Designing a minibinder against a Ruminococcus Uma2 family endonuclease

The target was a Uma2 family endonuclease from Ruminococcus, or possibly one domain of it: MNNTAQNIPRMTAEEYFRQTAGTTQPQELLEGVIVDQAAPSIRHQSIVGALYSELRQFIKASGGSCRPFAAPTDVRLDDYNVVQPDVFITCDPNKLTEQYLDGAPDFVCEIVSSNRSDDYIRKLYLYQISGVREYWIIDPFQKRTLVYFFDEGNHPEIYTFDTPIPVRIWDGKLSITVEELEMR

The starting design was a minibinder of 64 residues: MLENVDFSKMSDEELEKFIIELYEKFEGDATEEDIKALYSFSLFLAKNKEAYRLLFKVMNRLNQ

In silico complex, binder last:
Amino acid sequence: MNNTAQNIPRMTAEEYFRQTAGTTQPQELLEGVIVDQAAPSIRHQSIVGALYSELRQFIKASGGSCRPFAAPTDVRLDDYNVVQPDVFITCDPNKLTEQYLDGAPDFVCEIVSSNRSDDYIRKLYLYQISGVREYWIIDPFQKRTLVYFFDEGNHPEIYTFDTPIPVRIWDGKLSITVEELEMR
Amino acid sequence: MLENVDFSKMSDEELEKFIIELYEKFEGDATEEDIKALYSFSLFLAKNKEAYRLLFKVMNRLNQ
């Protein structure tokens, strides 16, 4: 079983940041390979904005130290992985640099658009191994949201868009209903 | 997609085929059974760096 799978030339995160400084093309670095991102749809951006707004309102009202972000914001997961999650939250200010989050967010949400398999397959593994606590995949095509809370294991909860989803990093004190995000 | 597959006994060729099948399912209408199969696979990937790297190599190729 081992393998001898051929190595793809691998760029480090440090090289990636230097190479992409001064550019605006949406890109990620996945296991050392640059991956271009397609331009998002209006629907995608509407969900991102609404979700970000709900999360920010809750953080402000609760007085906590967590900070929310939306793409394009770089997150350096490790030496070979730099991602731009659609929405993320960090509750550890020591991870914030001037240019990127250095380490795993506490919460990540990806809204499926093109390259659907990346959110379900590659991002699941990356976020799990990197230390993300809660990972949401909002799929507007299948009209479902998968929620992984890695602190309690890897089995996802599957929600319809009309079902309130408790945000587990805050013990369900905030619930989000995806259908309501699209109406806002 | 089979829920009881023993990934540790698969050759690289068999793993690649499985990864391609997962990719196709999740580009389309993946079922709850497919989501369960992915969960089982994620447990294997957490313990097997060679399989993880193969996943990324194969998916980089498919996305290109």
């Amino acid at each position: 079983m081992n393998n001898t799978a051929q190595n793809i030339p691998r760029m480090t995160a440090e090289e990636y940041f230097r190479q992409t400084a001064g550019t605006t093309q949406p890109q990620e670095l996945l296991e050392g390979v640059i991956v271009d991102q397609a331009a998002p749809s209006i629907r995608h951006q509407s969900i991102v904005g609404a979700l970000y707004s709900e999360l920010r309102q809750f953080i402000k009202a609760s007085g906590g130290s967590c900070r929310p972000f939306a793409a394009p914001t770089d997150v350096r997961l490790d030496d070979y992985n730099v991602v731009q999650p659609d929405v993320f939250i960090t509750c550890d200010p020591n991870k914030l640099t001037e240019q990127y989050l250095d380490g795993a967010p506490d919460f990540v949400c990806e809204i499926v658009s093109s390259n659907r398999s990346d959110d379900y397959i590659r991002k699941l593994y990356l976020y799990q191994i990197s230390g993300v606590r809660e990972y949401w995949i909002i799929d507007p095509f299948q009209k479902r949201t998968l929620v992984y809370f890695f602190d309690e294991g890897n089995h996802p909860e599957i929600y319809t868009f009309d079902t309130p989803i408790p945000v587990r990093i805050w013990d369900g004190k905030l619930s989000i209903t995806v259908e309501e995000l699209e109406m806002r | 997609m089979l829920e009881n597959v023993d990934f540790s006994k698969m050759s690289d060729e068999e793993l690649e085929k499985f990864i391609i099948e997962l990719y196709e399912k999740f580009e389309g209408d993946a079922t709850e059974e497919d989501i369960k199969a992915l969960y089982s696979f994620s447990l294997f990937l957490a313990k097997n760096k060679e399989a993880y790297r193969l996943l990324f190599k194969v998916m980089n190729r498919l996305n290109q």

The site centered on a helical stretch of the target that presented the largely hydrophobic Y120, I121, L124, Y125 and L126 among the polar S117, D118 and R122. The target's E31 and V33 lay on one flank. On the other lay its strand residues R144, L146, Y148 and I158, with a loop that included F150, N154, H155 and P156.

The binder had three helices. The end of helix 1 met the target around S117, the following loop made hydrogen bonds to target Q142 and R144, helix 2 reached from the target's helix to its strands, and helix 3 covered the region of target R122 and E31.

Every structure and outcome described here was predicted by computation, and none was measured. Each variant was compared with the parent, meaning the best design up to that point, and all replacements were in the binder.

1. K36R, in helix 2, was predicted to be harmless, with no real gain either. Neither lysine nor arginine held a lasting contact with the target, and the positive charge was conserved. Binder E27 stopped resting against target R116 at no evident cost. The starting design remained the parent.

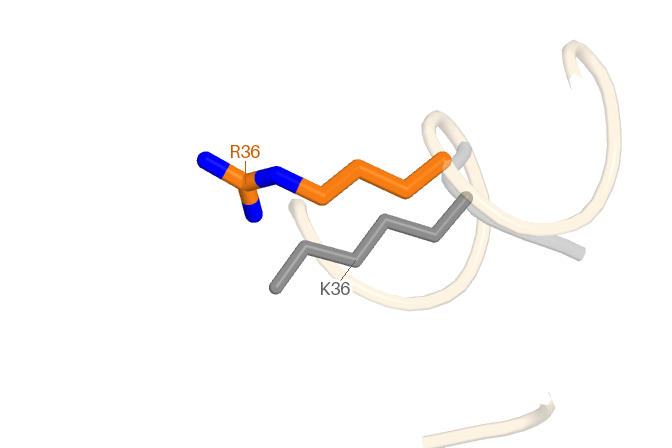
K36R is shown with the old side chain in gray and the new in orange, while target residues, blue in the close-ups, are too distant to be drawn here. These views use one predicted model apiece and draw its polar contacts as dashes; some don't hold up in repeat predictions, and the text doesn't count them.

2. Together, D12F, I35Q, Y52F and N63L were predicted to be very harmful. In the parent, D12 of helix 1 only grazed the target, but I35 of helix 2 lay against target L146. In helix 3, Y52 and N63 made hydrogen bonds to target E31 and D118, respectively. Phenylalanine and leucine side chains cannot make those bonds, and glutamine is a polar substitute at a hydrophobic contact. The variant could not be placed reliably on the target, so any of these changes may have contributed. It was dropped.

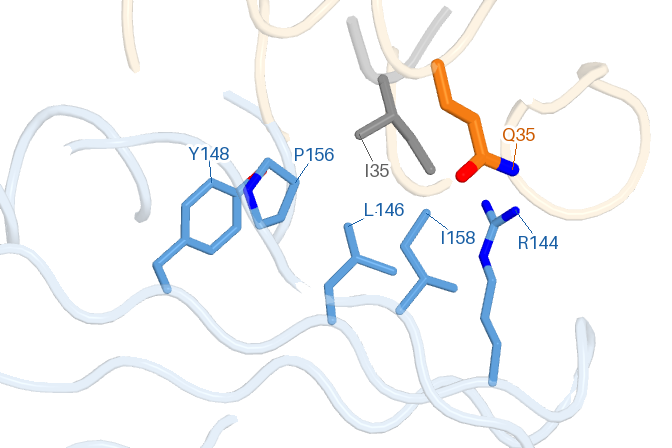
I35Q is shown near target L146, Y148, P156 and I158, with the variant laid onto the parent's pose.

3. The combination of Y23M, G28E, I35A and L45F was also predicted to be severely harmful. In the parent, Y23 of helix 1 touched target S117, the backbone of loop residue G28 bonded to target Q142, and I35 and L45 of helix 2 met target L146 and Y125. No dependable arrangement of the new complex emerged. Losing glycine may have strained the loop, or alanine may have left a gap at position 35, but the effects could not be separated. The parent stayed.

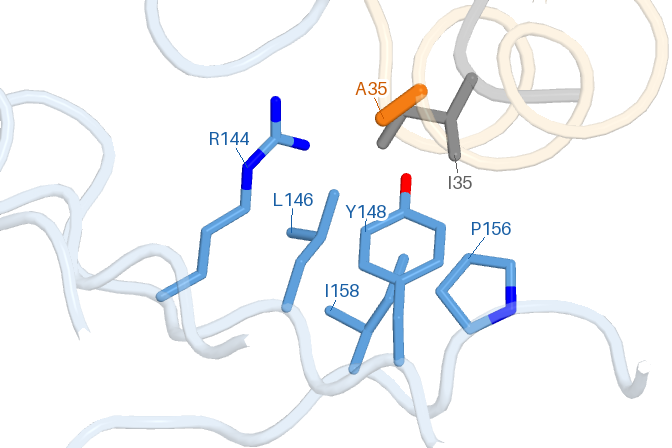
I35A is shown with target R144, L146, Y148, P156 and I158.

4. L43Q, L45A, K49E and N60D, made together, were predicted to be helpful. In helix 3, N60 had touched target V33 and hydrogen-bonded to target R122, whereas D60 formed a salt bridge with that arginine. Position 49 still had no lasting contact. In helix 2, A45 kept the contact with target Y125, and Q43 now brushed target Q128 and G153. Binder F26 lost its contact with target S117, and binder E27 lost part of its hold on target R116. Pairing a carboxylate with arginine was a plausible source of the gain, although no variant isolated it. This variant became the parent.

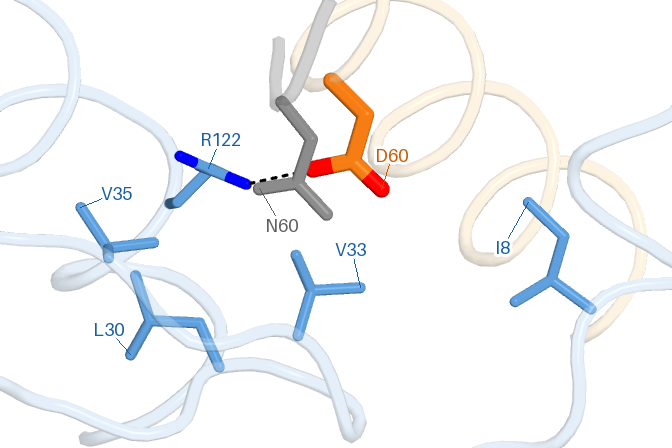
N60D is shown with target R122 and nearby L30, V33 and V35.

5. A strongly harmful effect was predicted for E27Q, E32R, I35H and Y39F. At the end of helix 1, Q27 lost the hydrogen bonds that E27 had made to target S117. In helix 2, R32 gave up the contact with target I158, and H35 put a more polar ring against target L146, P156 and I158 while also reaching Y120. F39 kept target Y148 and F150 but shifted from L124, H155 and P156 toward G153 and N154. With several parts of the interface disturbed at once, no single replacement could be blamed, and none was kept.

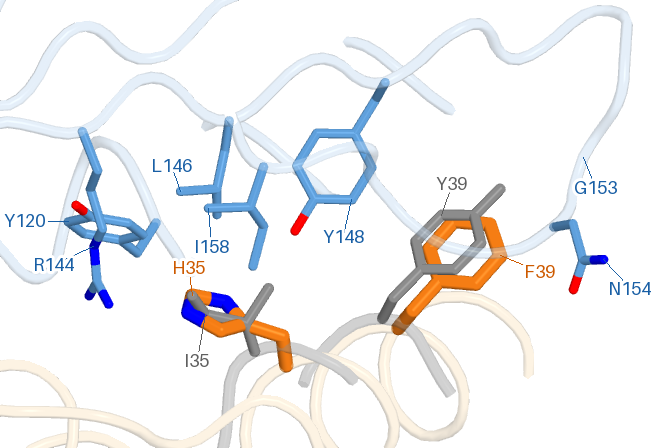
Y39F and I35H are shown with target Y120, L146, Y148, N154 and I158.

6. L22R, Y23W, A30N and L55N were jointly predicted to be very harmful. In the parent, L55 of helix 3 rested on target I121, which L22 of helix 1 also grazed. Binder Y23 met target S117, and the backbone of loop residue A30 bonded to target R144. The variant's position on the target was too uncertain for new contacts to be read. Exchanging leucines for charged or polar residues may have spoiled the hydrophobic face or the binder's own core. The variant was discarded.

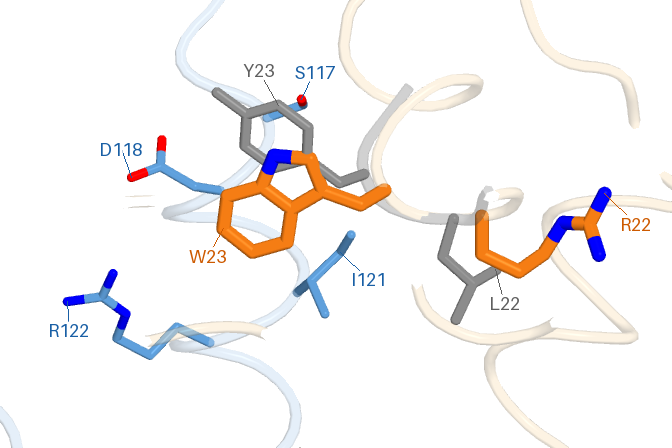
Y23W and L22R are shown with target S117, D118, I121 and R122.

7. On its own, L38M in helix 2 was predicted to be helpful. Leucine had touched target Y120, I121 and L124. Methionine kept I121 and L124, and binder L55 gained a contact with target Y125. Since position 38 acquired no new partner, the benefit may have come from fit, with the flexible, unbranched methionine letting the helices settle against this hydrophobic patch. M38 was carried forward in the new parent.

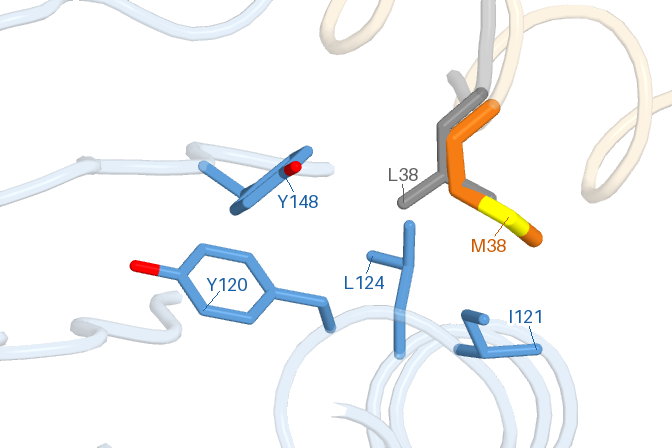
L38M is shown with target Y120, I121, L124 and Y148.

8. The replacement Y39H, in helix 2, was predicted to be harmful. Tyrosine had spanned target L124, Y148, F150 and the loop from N154 to P156. Histidine lost L124 and F150, although it added a hydrogen bond to the backbone of target N154, and binder F26 and E27 both came to rest against target S117. These gains apparently did not make up for a smaller, more polar ring covering less hydrophobic surface. Y39 was retained.

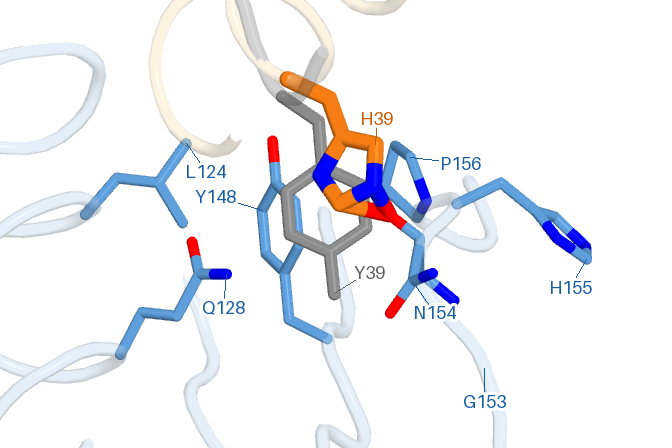
Y39H is shown with target L124, Y148, N154, H155 and P156.

9. In helix 1, Y23K was predicted to be harmless. Tyrosine had leaned on target S117, while lysine only skimmed target S117 and I121. Binder E27 lost its hydrogen bond to the backbone of target S117, and binder M38 lost touch with target L124. The unchanged outcome suggested that neither these contacts nor the ring at position 23 was essential. Without a gain, the parent stood.

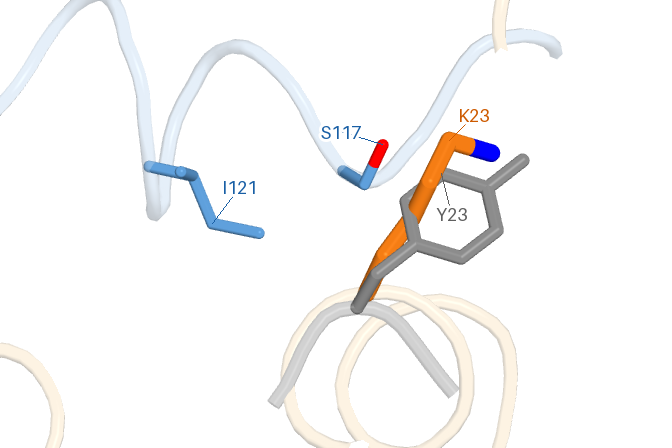
Y23K is shown with target S117 and I121.

10. K36R, now made in the current parent, was again predicted to be neutral. This time arginine reached from helix 2 to lie against target H155 and hydrogen-bond to it, where lysine had made no lasting contact. An exposed hydrogen bond competes with water and restrains a flexible side chain, which may explain the lack of benefit. K36 stayed.

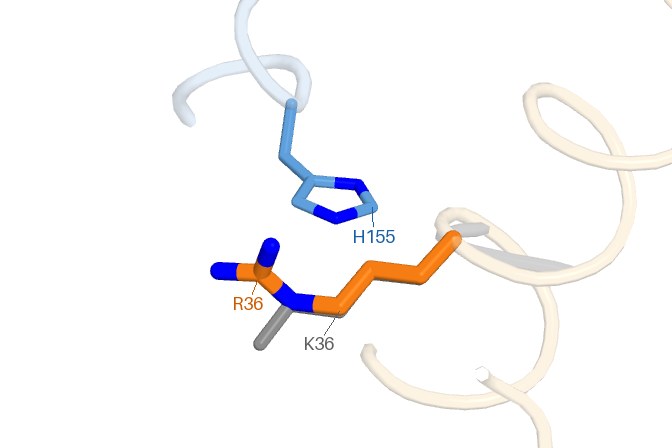
K36R is shown with target H155.

11. S40D, also in helix 2, was predicted to make no appreciable difference. Serine had no consistent partner, whereas aspartate hydrogen-bonded to target H155, and binder Y39 picked up target G153. As with R36, an added polar bond to this histidine seemed to be worth little, and the replacement was not adopted.

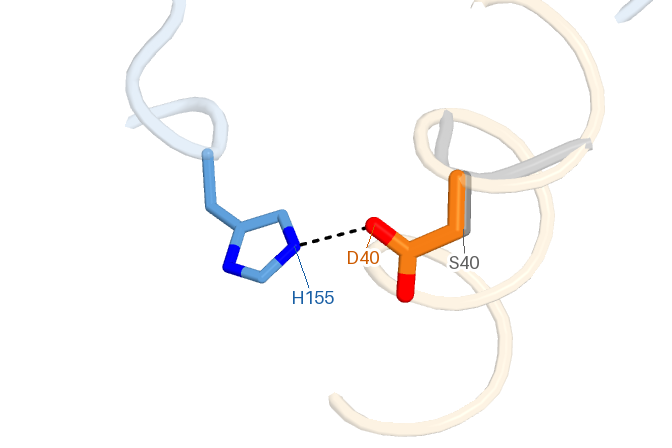
S40D is shown with target H155.

12. A harmful effect was predicted for L55F in helix 3. Leucine had rested on target Y125, and phenylalanine touched target I121 and R122 as well. The contacts alone did not explain the result, though the bulky, rigid ring may have crowded a place that leucine already filled. The parent kept L55.

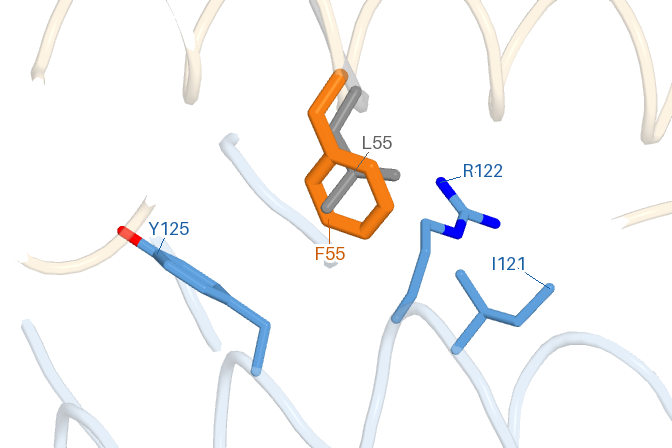
L55F is shown with target I121, R122 and Y125.

13. Y39W, in helix 2, was predicted to be harmless but no improvement. Tryptophan preserved the contacts with target L124, Y148, F150, H155 and P156, and traded N154 for Q128. Histidine, and phenylalanine in variant 5, had both lost target L124. The comparison suggested that this position needed a large aromatic side chain able to reach from the target's helix to its loop. The parent was unchanged.

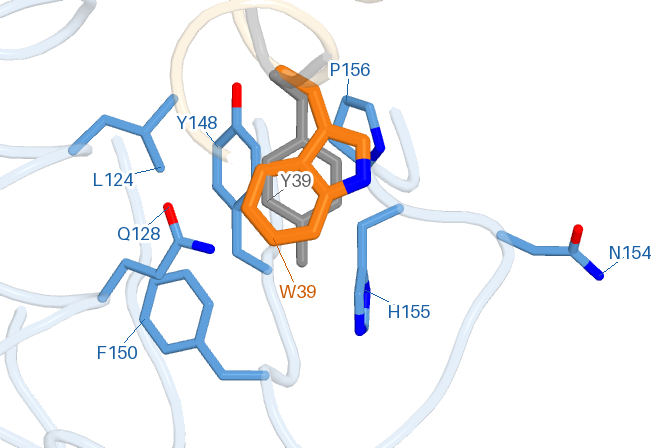
Y39W is shown with target L124, Q128, Y148, F150, H155 and P156.

14. F56V, in helix 3, was predicted to be harmful. Phenylalanine had covered target E31, R122, Y125 and L126, while valine reached only E31. Binder E27 also lost its bond to the backbone of target S117, but that loss had been tolerated in variant 9. The missing ring was therefore the likelier cause, perhaps compounded by valine's weak preference for helices. F56 was kept.

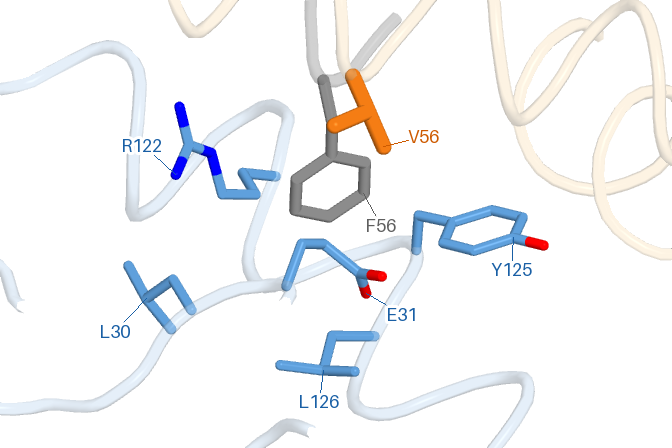
F56V is shown with target L30, E31, R122, Y125 and L126.

15. Near the end of helix 1, F26L was predicted to be harmful. Like phenylalanine, leucine touched target Y120 and I121, and its backbone gained a hydrogen bond to target R116. Binder Y23 and L55 picked up target I121, and binder M59 picked up target S117, while binder M38 lost target L124. These changes gave no clear explanation, although a flat ring may have fitted against target Y120 and I121 more snugly. The replacement was not kept.

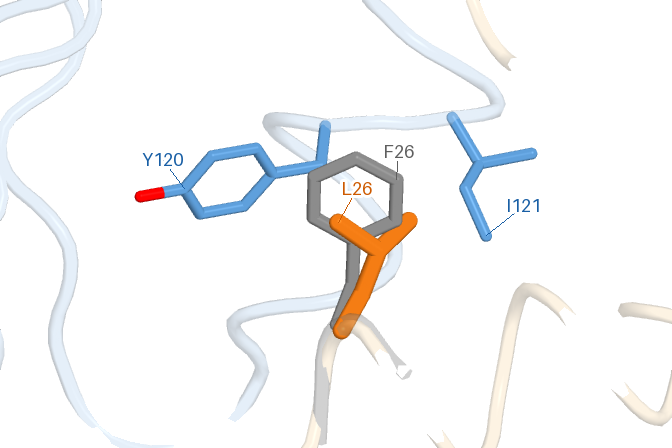
F26L is shown with target Y120 and I121.

The best design overall was variant 7, which carried L38M, L43Q, L45A, K49E and N60D. It was predicted to be far better than the starting design, and its interface was modelled with confidence.

Its sequence was: MLENVDFSKMSDEELEKFIIELYEKFEGDATEEDIKAMYSFSQFAAKNEEAYRLLFKVMDRLNQ

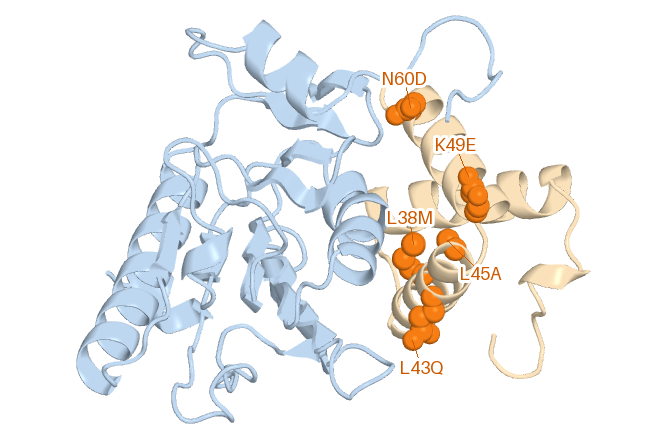
The whole final complex is shown with the target in pale blue, the binder in pale orange and the side chains that differ from the start as orange spheres.

Taken together, the predictions favored a fitted hydrophobic face over the target's helix from Y120 to L126. On the binder, this meant phenylalanine at 26 and 56, methionine at 38, leucine at 55, and tyrosine or tryptophan at 39 to reach across to target F150 and the neighboring loop. Binder I35 suited the nonpolar patch at target L146 and I158, although it was only ever replaced alongside other residues.

Around that face, the favored design placed binder E27 at target S117, the backbone of its first connecting loop at target Q142 and R144, and binder N63 at target D118. It also set an acidic D60 opposite target R122. Support for these polar pairings came only from combined replacements. Binder positions 23, 36 and 40 tolerated the single changes tried, but extra hydrogen bonds to target H155 brought no predicted benefit. The predictions argued against smaller side chains at binder positions 26, 39 and 56, against a bulky ring at 55 and, less certainly, against polar residues at 35 and 55.